# Fitting an antibody Fv to a lactococcin 972 family bacteriocin

The site on this lactococcin 972 family bacteriocin from Bacillota posed a mixed chemical problem. Its β-strands displayed aromatic rings beside glycines that offered only backbone, with acidic and basic side chains nearby. A binder had to cover that uneven surface without stranding its polar groups.

Target sequence: MEVFEEDYTLPRLFSYDSGWKSFLGGKWRHGVGSVYVWSKYDHNNKTHKTTVQGAGGQFSYSGWTRAGSRAEASWEKASSGNRAWADVK

Starting Fv: VH: EVQLVQSGAEVKKPGSSVKVSCKASGGTFSQSHFSWVRQAPGQGLEWMGGISVGLGIPNYAQKFQGRVTITADESTSTAYMELSSLRSEDTAVYYCARRSINSPDPAGISWGQGTLVTVSS VL: NFMLTQPHSVSESPGKTVTISCTRSSGSIDDVFVYWYQQRPGSAPTTVIYRYDDQASGVPDRFSGSIDSSSNSASLTISGLKTEDEADYYCQSMDDSSHEYVFGGGTKLTVL

Backbone model:
Amino acid sequence: MEVFEEDYTLPRLFSYDSGWKSFLGGKWRHGVGSVYVWSKYDHNNKTHKTTVQGAGGQFSYSGWTRAGSRAEASWEKASSGNRAWADVK
Amino acid sequence: EVQLVQSGAEVKKPGSSVKVSCKASGGTFSQSHFSWVRQAPGQGLEWMGGISVGLGIPNYAQKFQGRVTITADESTSTAYMELSSLRSEDTAVYYCARRSINSPDPAGISWGQGTLVTVSS
Amino acid sequence: NFMLTQPHSVSESPGKTVTISCTRSSGSIDDVFVYWYQQRPGSAPTTVIYRYDDQASGVPDRFSGSIDSSSNSASLTISGLKTEDEADYYCQSMDDSSHEYVFGGGTKLTVL
């Protein structure tokens, strides 16, 4: 399952933090900081994962992560088209 | 520290394909991003493409789209680059480069020793 | 796609300071991160520095990076120049629209 982030005109100054939110039975938080697009996904009951896409259109991927452990991914932020995903098995 | 060892030099005829391997030791292979970069004799560095290992989705430079295939094998901790329809201008040293995707600091890029591919008739 | 342009060569004496430029052809240098690699003759490249102005681990403090918005360029500065610094230097960035890495053409540094 995917969640897309919209692009902004001043990427170096842009920041975004979703805060922790419920998603597919887990807790998901993602954002764009000063350097990185990042994502964190916690799930107590299912194997889960998170992915980001950032600078150069390149992907960073947590891998399938065991229930009770945090899935994390980050990559240098793009000027536009930063994206984050979270999913469960 | 991650070390990358590439396959040996190859001599190829025009129209054939070459597959270069890049075996990683150290680090966590599934948490790797690999790039393939070539350097023709006397020329600069040219990016061919890259892959995030665990995701398995490559990105290719437009120049090589349709001729290059980049893959990774977690069971052997080896990344591969295959270039088809070889021409004499593909004669170059081919490098793999690896960075961790789990660290926010990409400055720690490791490079393989390079693989000379010579394309001659 | 944007290009990164570097001078073909620069030279300077030991102990002096040299600056190698890396100019972005279109779009703003402020919208991308720039990395620098050193390649000695016959060797693979090694990472020198920078995303922005951060040094790679183990790189001497005399290597530094900077960005200049007005010239739309990044620069690698090497102070206290040593003969061992003689090498080719490449800047590299990422193009978000084409999904590619972009390398500069390279600069041969001669230490005389």

All structures, and every gain, loss or tie, were computed rather than measured. Binder residues carry H: or L: for the heavy or light chain, while target residues have no prefix. Numbering runs sequentially along each chain, without an antibody scheme.

## Step 1: H:S100→E

Introducing H:S100→E improved predicted binding, and this variant became the current lead. Neither side chain at this CDR-H3 position contacted the target steadily, so the effect was probably indirect. The backbones of H:S30 and H:G54 gained hydrogen bonds to Y61, and H:I57 settled against F59, while some packing on W75, Q58 and Y36 disappeared.

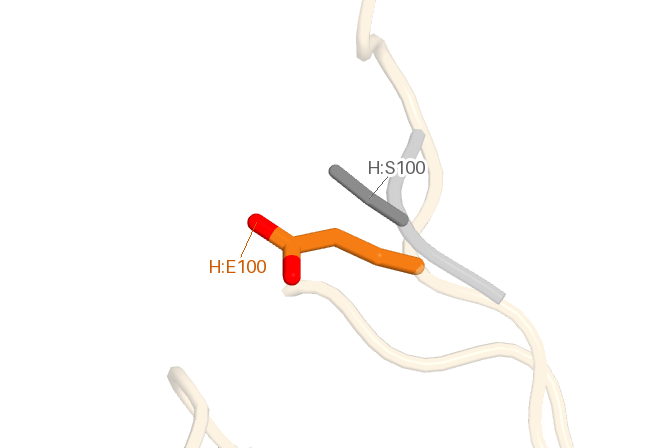
H:S100→E, with the old side chain gray and the new one orange; target residues, blue in close-ups, were too distant to draw. In every panel, a dashed line is a polar contact in that particular model; the text goes by what most predictions agree on, which may be fewer bonds.

## Step 2: H:G54→V/H:R99→V

Predicted target engagement fell sharply with H:G54→V/H:R99→V, and no reliable pose emerged. In the current lead, H:R99 of CDR-H3 lay against W75 and formed a salt bridge with E76. Valine lacked both the reach and the charge, and it may also have strained CDR-H2 where H:G54 bonded to Y61.

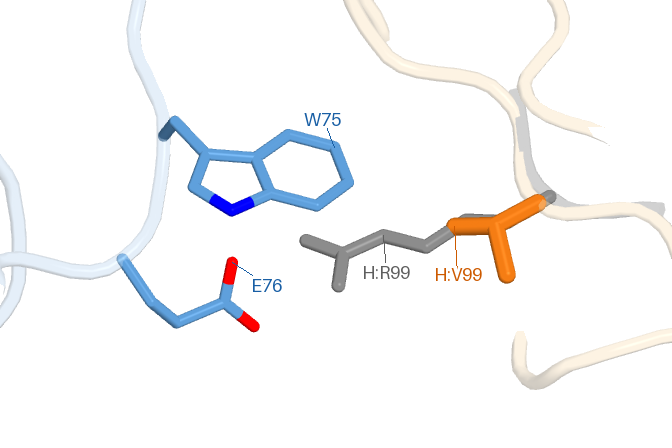
H:R99→V laid onto the earlier pose, with W75 and E76.

## Step 3: H:N102→P/L:H99→G

Under H:N102→P/L:H99→G, the modelled interface became far weaker, leaving the binder's placement uncertain. H:N102 in CDR-H3 had hydrogen-bonded to the E72 and S74 backbones and touched A73, while L:H99 in CDR-L3 had covered G56 and G57. The amide and the ring went together, so their costs could not be separated.

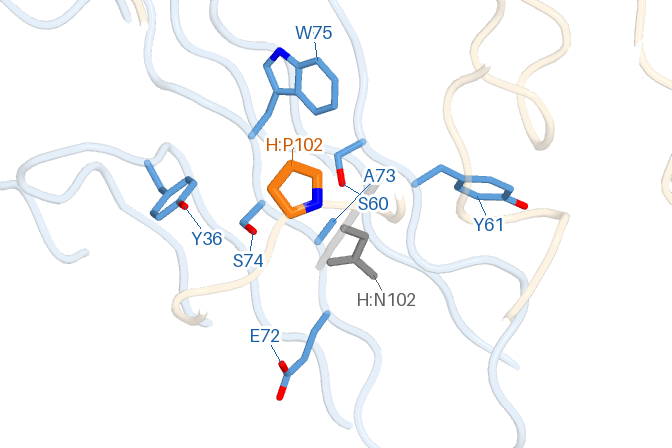
H:N102→P with Y36, S60, Y61 and E72 through W75.

## Step 4: H:N102→Y/L:H99→T

Computationally, the binder carrying H:N102→Y/L:H99→T bound far less favorably than the current lead, without a dependable pose. Tyrosine may have crowded the strand that asparagine had bonded to. Alternatively, threonine, like glycine, may have been too short to cover G56 and G57.

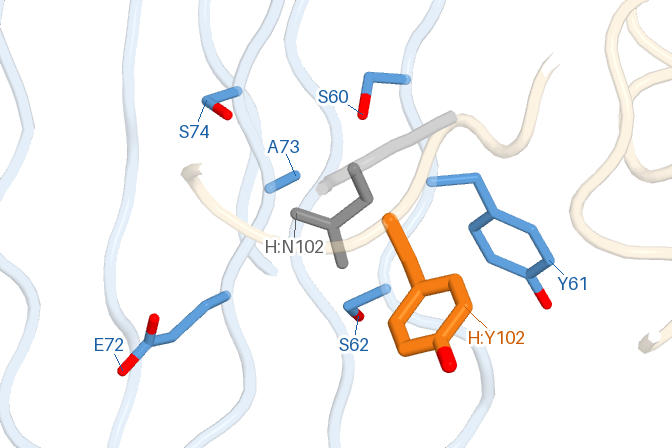
H:N102→Y with S60 through S62 and E72 through S74.

## Step 5: H:I101→M

Introducing H:I101→M gave no real shift in predicted binding, so isoleucine stayed. Methionine kept this CDR-H3 position against S60 and Y61 but lost W75. Elsewhere, H:Q31 gained a hydrogen bond to the S62 backbone and H:N102 lost its bond to E72, an apparently even trade.

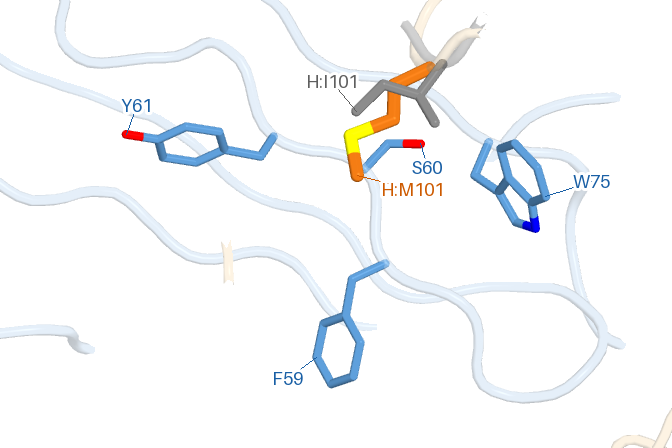
H:I101→M with F59, S60, Y61 and W75.

## Step 6: L:R51→I/L:M94→V

With L:R51→I/L:M94→V, predicted engagement was reduced relative to the current lead. L:R51 in CDR-L2 had touched V35, hydrogen-bonded to Y36 and paired with E76; nonpolar isoleucine kept only V35. In CDR-L3, valine merely grazed A55 and G56, which the longer methionine had covered. Either loss could have mattered.

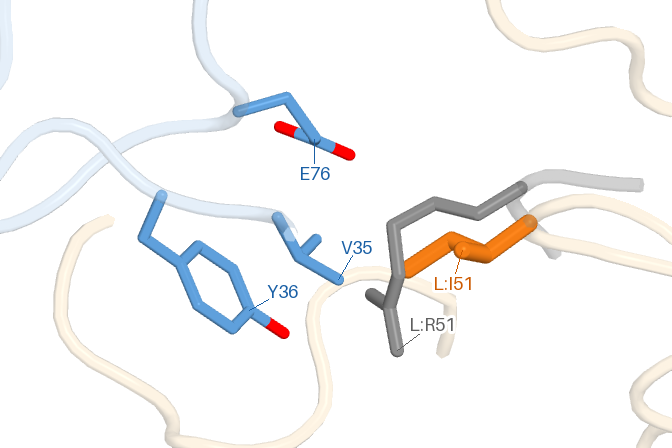
L:R51→I with V35, Y36 and E76.

## Step 7: L:F33→R

Under L:F33→R, the predicted interface became much weaker, and the complex could not be modelled with confidence. This CDR-L1 ring had rested on V35, E76 and K77. Arginine might have paired with E76, but it probably replaced the flat nonpolar surface poorly and brought positive charge near K77 and R12.

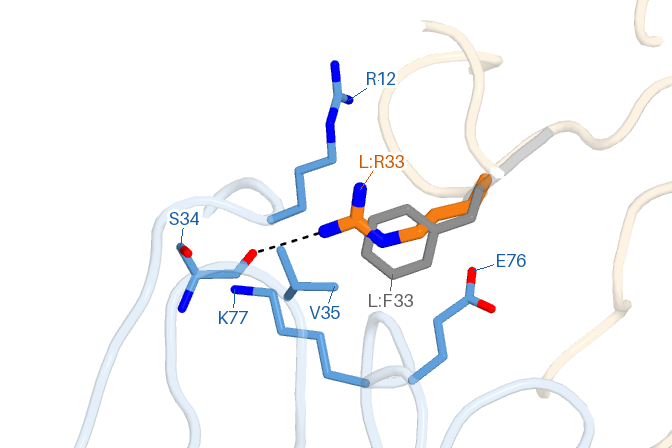
L:F33→R with R12, S34, V35, E76 and K77.

## Step 8: H:H33→N/L:H99→K

Computationally, the binder carrying H:H33→N/L:H99→K bound more favorably than the current lead and replaced it. In CDR-H1, histidine's contacts with Q58 gave way to a hydrogen bond from asparagine to the F59 backbone, a natural partner for a small amide. Lysine still covered G56 and G57, consistent with a need for reach there. H:N102 lost its E72 and A73 contacts. Neither substitution could be credited alone.

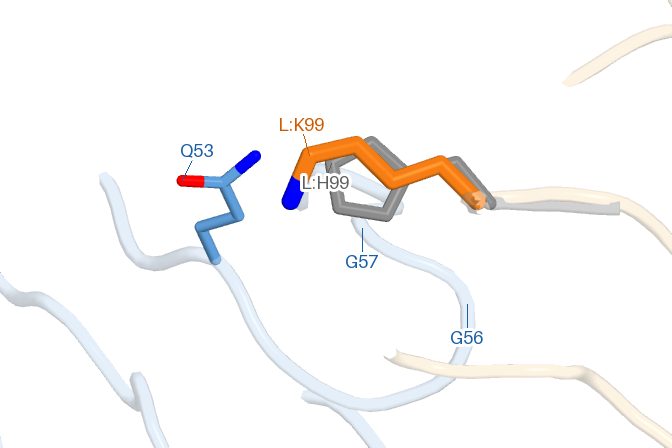
L:H99→K with Q53, G56 and G57.

## Step 9: H:R99→W/L:M94→Y

Introducing H:R99→W/L:M94→Y brought a steep decline in predicted binding and no trustworthy pose. Tryptophan could not reproduce arginine's salt bridge to E76, and a rigid tyrosine may not have fitted where methionine lay against A55 and G56.

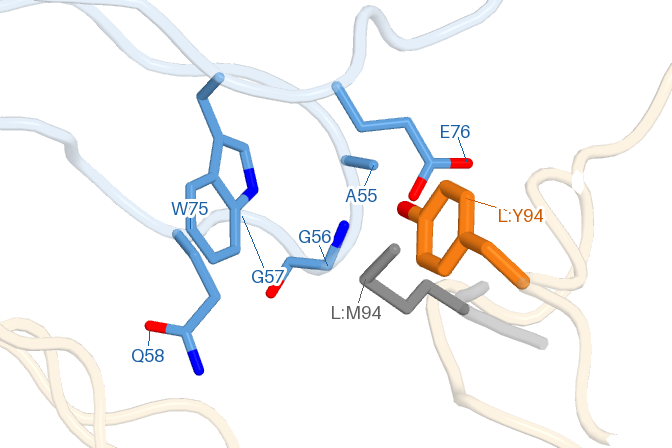
L:M94→Y with A55 through Q58, W75 and E76.

## Step 10: H:N33→H/L:D30→G

The computed effect of H:N33→H/L:D30→G was reduced engagement. The restored histidine returned to Q58 and gave up the F59 backbone bond. In CDR-L1, glycine hardly reached R12, with which aspartate had formed a salt bridge. Losing that charge pair was a plausible cost, so this was no clean test of the reversion.

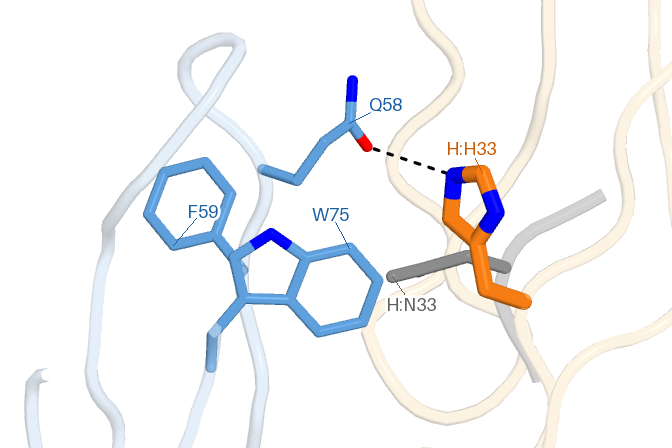
H:N33→H with Q58, F59 and W75.

## Step 11: H:L55→G

Under H:L55→G, the modelled interface became far weaker. This CDR-H2 leucine had packed against F59 and Y61, whereas glycine only brushed Y61. The backbone bonds from H:S30 and H:G54 to Y61 also vanished, and H:N33 shifted from F59 to Q58 and W75. Leucine probably both covered the rings and steadied the surrounding loops.

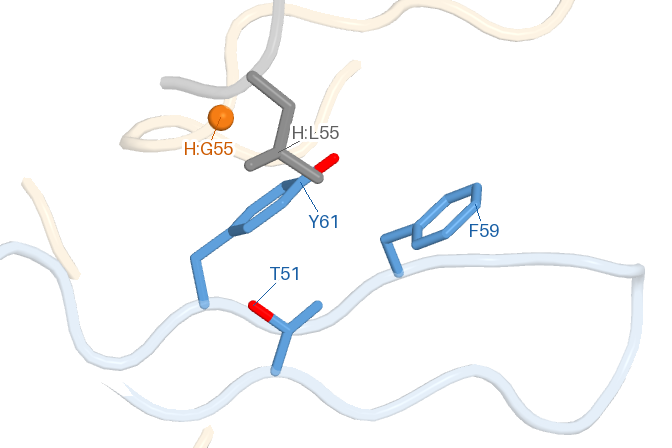
H:L55→G with T51, F59 and Y61.

## Step 12: H:S30→Q/H:R99→L

Computationally, the binder carrying H:S30→Q/H:R99→L bound much less favorably than the current lead, and its pose was unresolved. H:S30 in CDR-H1 had bonded to Y61 through its backbone, which glutamine could in principle also do. Leucine could not pair with E76, making it the likelier, though unproven, cause.

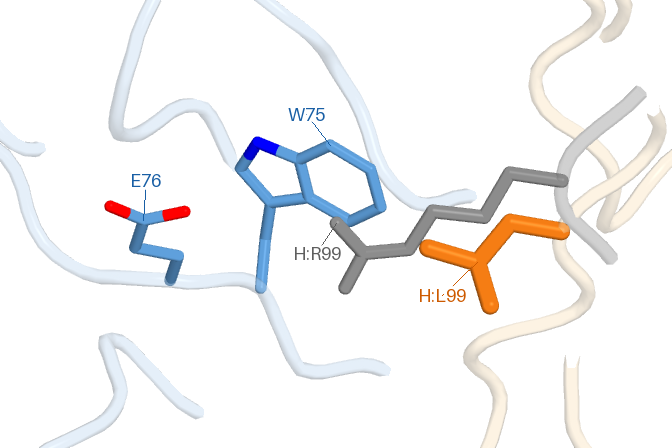
H:R99→L with W75 and E76.

## Step 13: H:L55→W/H:R99→I

Introducing H:L55→W/H:R99→I caused a large drop in predicted binding, with no convincing placement. Tryptophan may have been too bulky against F59 and Y61. Isoleucine again removed the charge facing E76, a loss shared by every H:R99 variant, although each carried a second substitution.

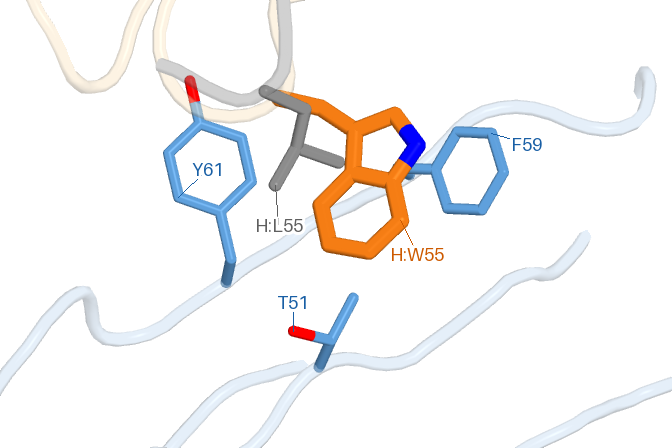
H:L55→W laid onto the earlier pose, with T51, F59 and Y61.

## Step 14: H:N102→P/H:P106→Y

Predicted engagement improved with H:N102→P/H:P106→Y, and the variant became the current lead. H:N102 had by then been hydrogen-bonding to S60 and the Y61 and S74 backbones. Proline instead packed against Y36, S74 and W75, its ring well suited to aromatic neighbors. The H:S103 backbone gained a bond to Y36, and H:I101 traded S60 for A73, while H:S30 and H:G54 lost their bonds to Y61.

Neither H:P106 nor H:Y106 made a lasting contact, but exchanging prolines may have reshaped CDR-H3. Proline's poor showing in step 3 therefore probably reflected its companion substitution or the surrounding sequence.

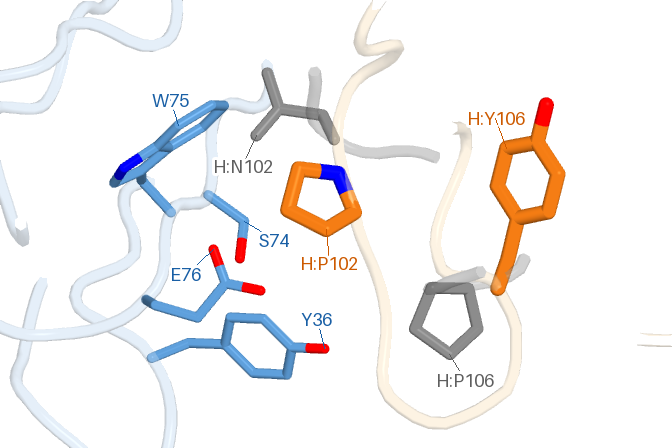
H:N102→P/H:P106→Y with Y36, S74, W75 and E76, the old binder laid onto the new pose.

## Step 15: L:M94→V

Under L:M94→V alone, the predicted interface became far weaker. Valine still touched A55 and G56 but missed W75, which methionine reached in the current lead, and H:I101 lost A73. A long, flexible side chain seemed necessary to span this patch.

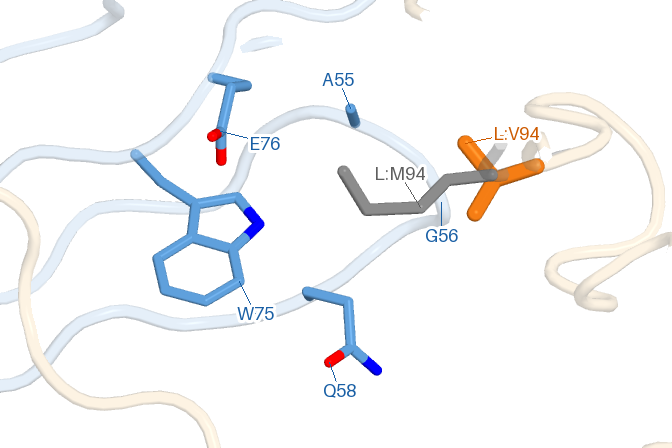
L:M94→V with A55, G56, Q58, W75 and E76.

## Step 16: L:V32→N

Computationally, the binder carrying L:V32→N bound far less favorably than the current lead. Direct contacts explained little, as valine had only grazed R12 and asparagine only grazed A55. The polar replacement may have disturbed CDR-L1 and shifted the pose, since H:P102 lost Y36 and W75.

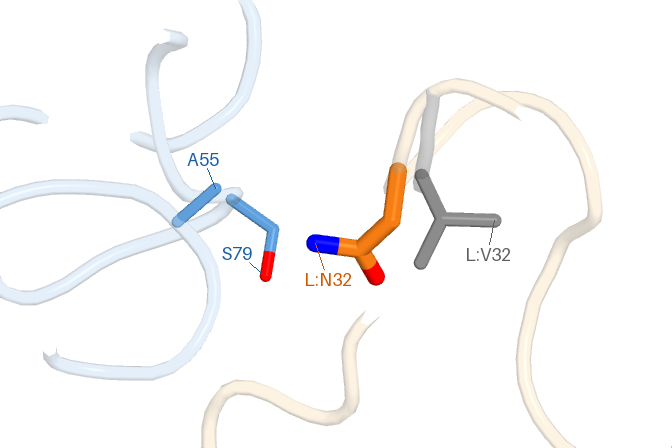
L:V32→N with A55 and S79.

## Step 17: L:D54→E

Introducing L:D54→E lowered predicted binding. Neither acid at this CDR-L2 position held a steady contact. H:I101 lost A73 and L:M94 lost W75, but why an extra methylene had that effect remained unclear.

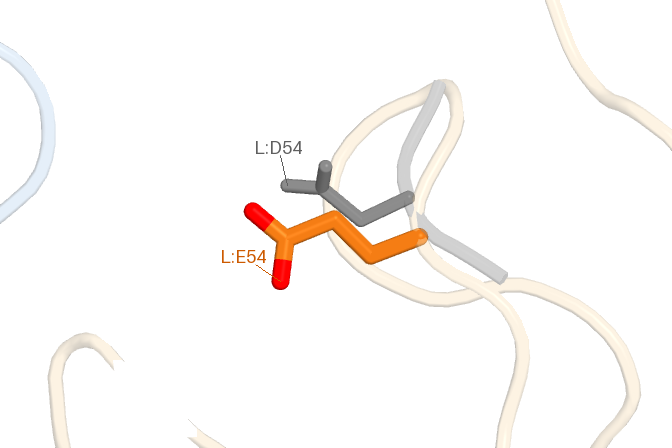
L:D54→E, with no target residue near enough to draw.

## The resulting design

The best design came from step 14 and carried H:H33→N/H:S100→E/H:N102→P/H:P106→Y/L:H99→K. Its predicted binding was far better than that of the starting Fv, with moderate confidence in the modelled interface.

Final sequence: VH: EVQLVQSGAEVKKPGSSVKVSCKASGGTFSQSNFSWVRQAPGQGLEWMGGISVGLGIPNYAQKFQGRVTITADESTSTAYMELSSLRSEDTAVYYCARREIPSPDYAGISWGQGTLVTVSS VL: NFMLTQPHSVSESPGKTVTISCTRSSGSIDDVFVYWYQQRPGSAPTTVIYRYDDQASGVPDRFSGSIDSSSNSASLTISGLKTEDEADYYCQSMDDSSKEYVFGGGTKLTVL

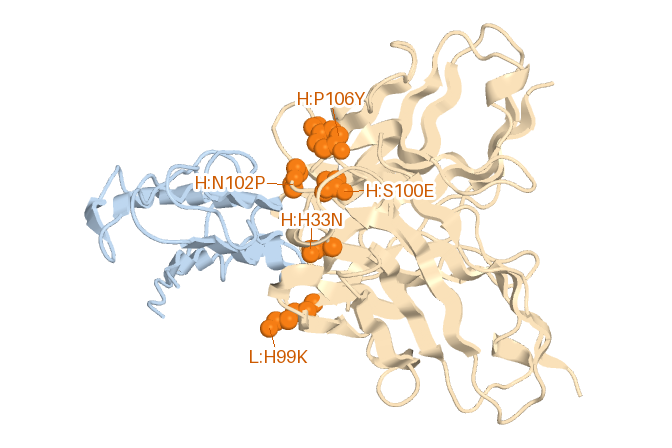
The whole final complex, with the target pale blue, the binder pale orange and side chains differing from the start as orange spheres.

## What this target wanted from a binder

The predictions favored nonpolar cover at three positions, each supported by a single substitution: leucine at H:55 over F59 and Y61, phenylalanine at L:33 over V35, E76 and K77, and methionine at L:94 spanning A55, G56 and W75.

Paired substitutions gave less direct support for arginine at H:99 against W75 and E76, aspartate at L:30 facing R12, and arginine at L:51 near Y36 and E76. They also favored asparagine at H:33 together with a long lysine at L:99, and proline at H:102 together with tyrosine at H:106.

The models argued against shortening the packing side chains, putting arginine at L:33 or removing the charged partners of E76 and R12. Positions with little or no contact also mattered: the predictions preferred glutamate at H:100 and favored keeping L:V32 and L:D54.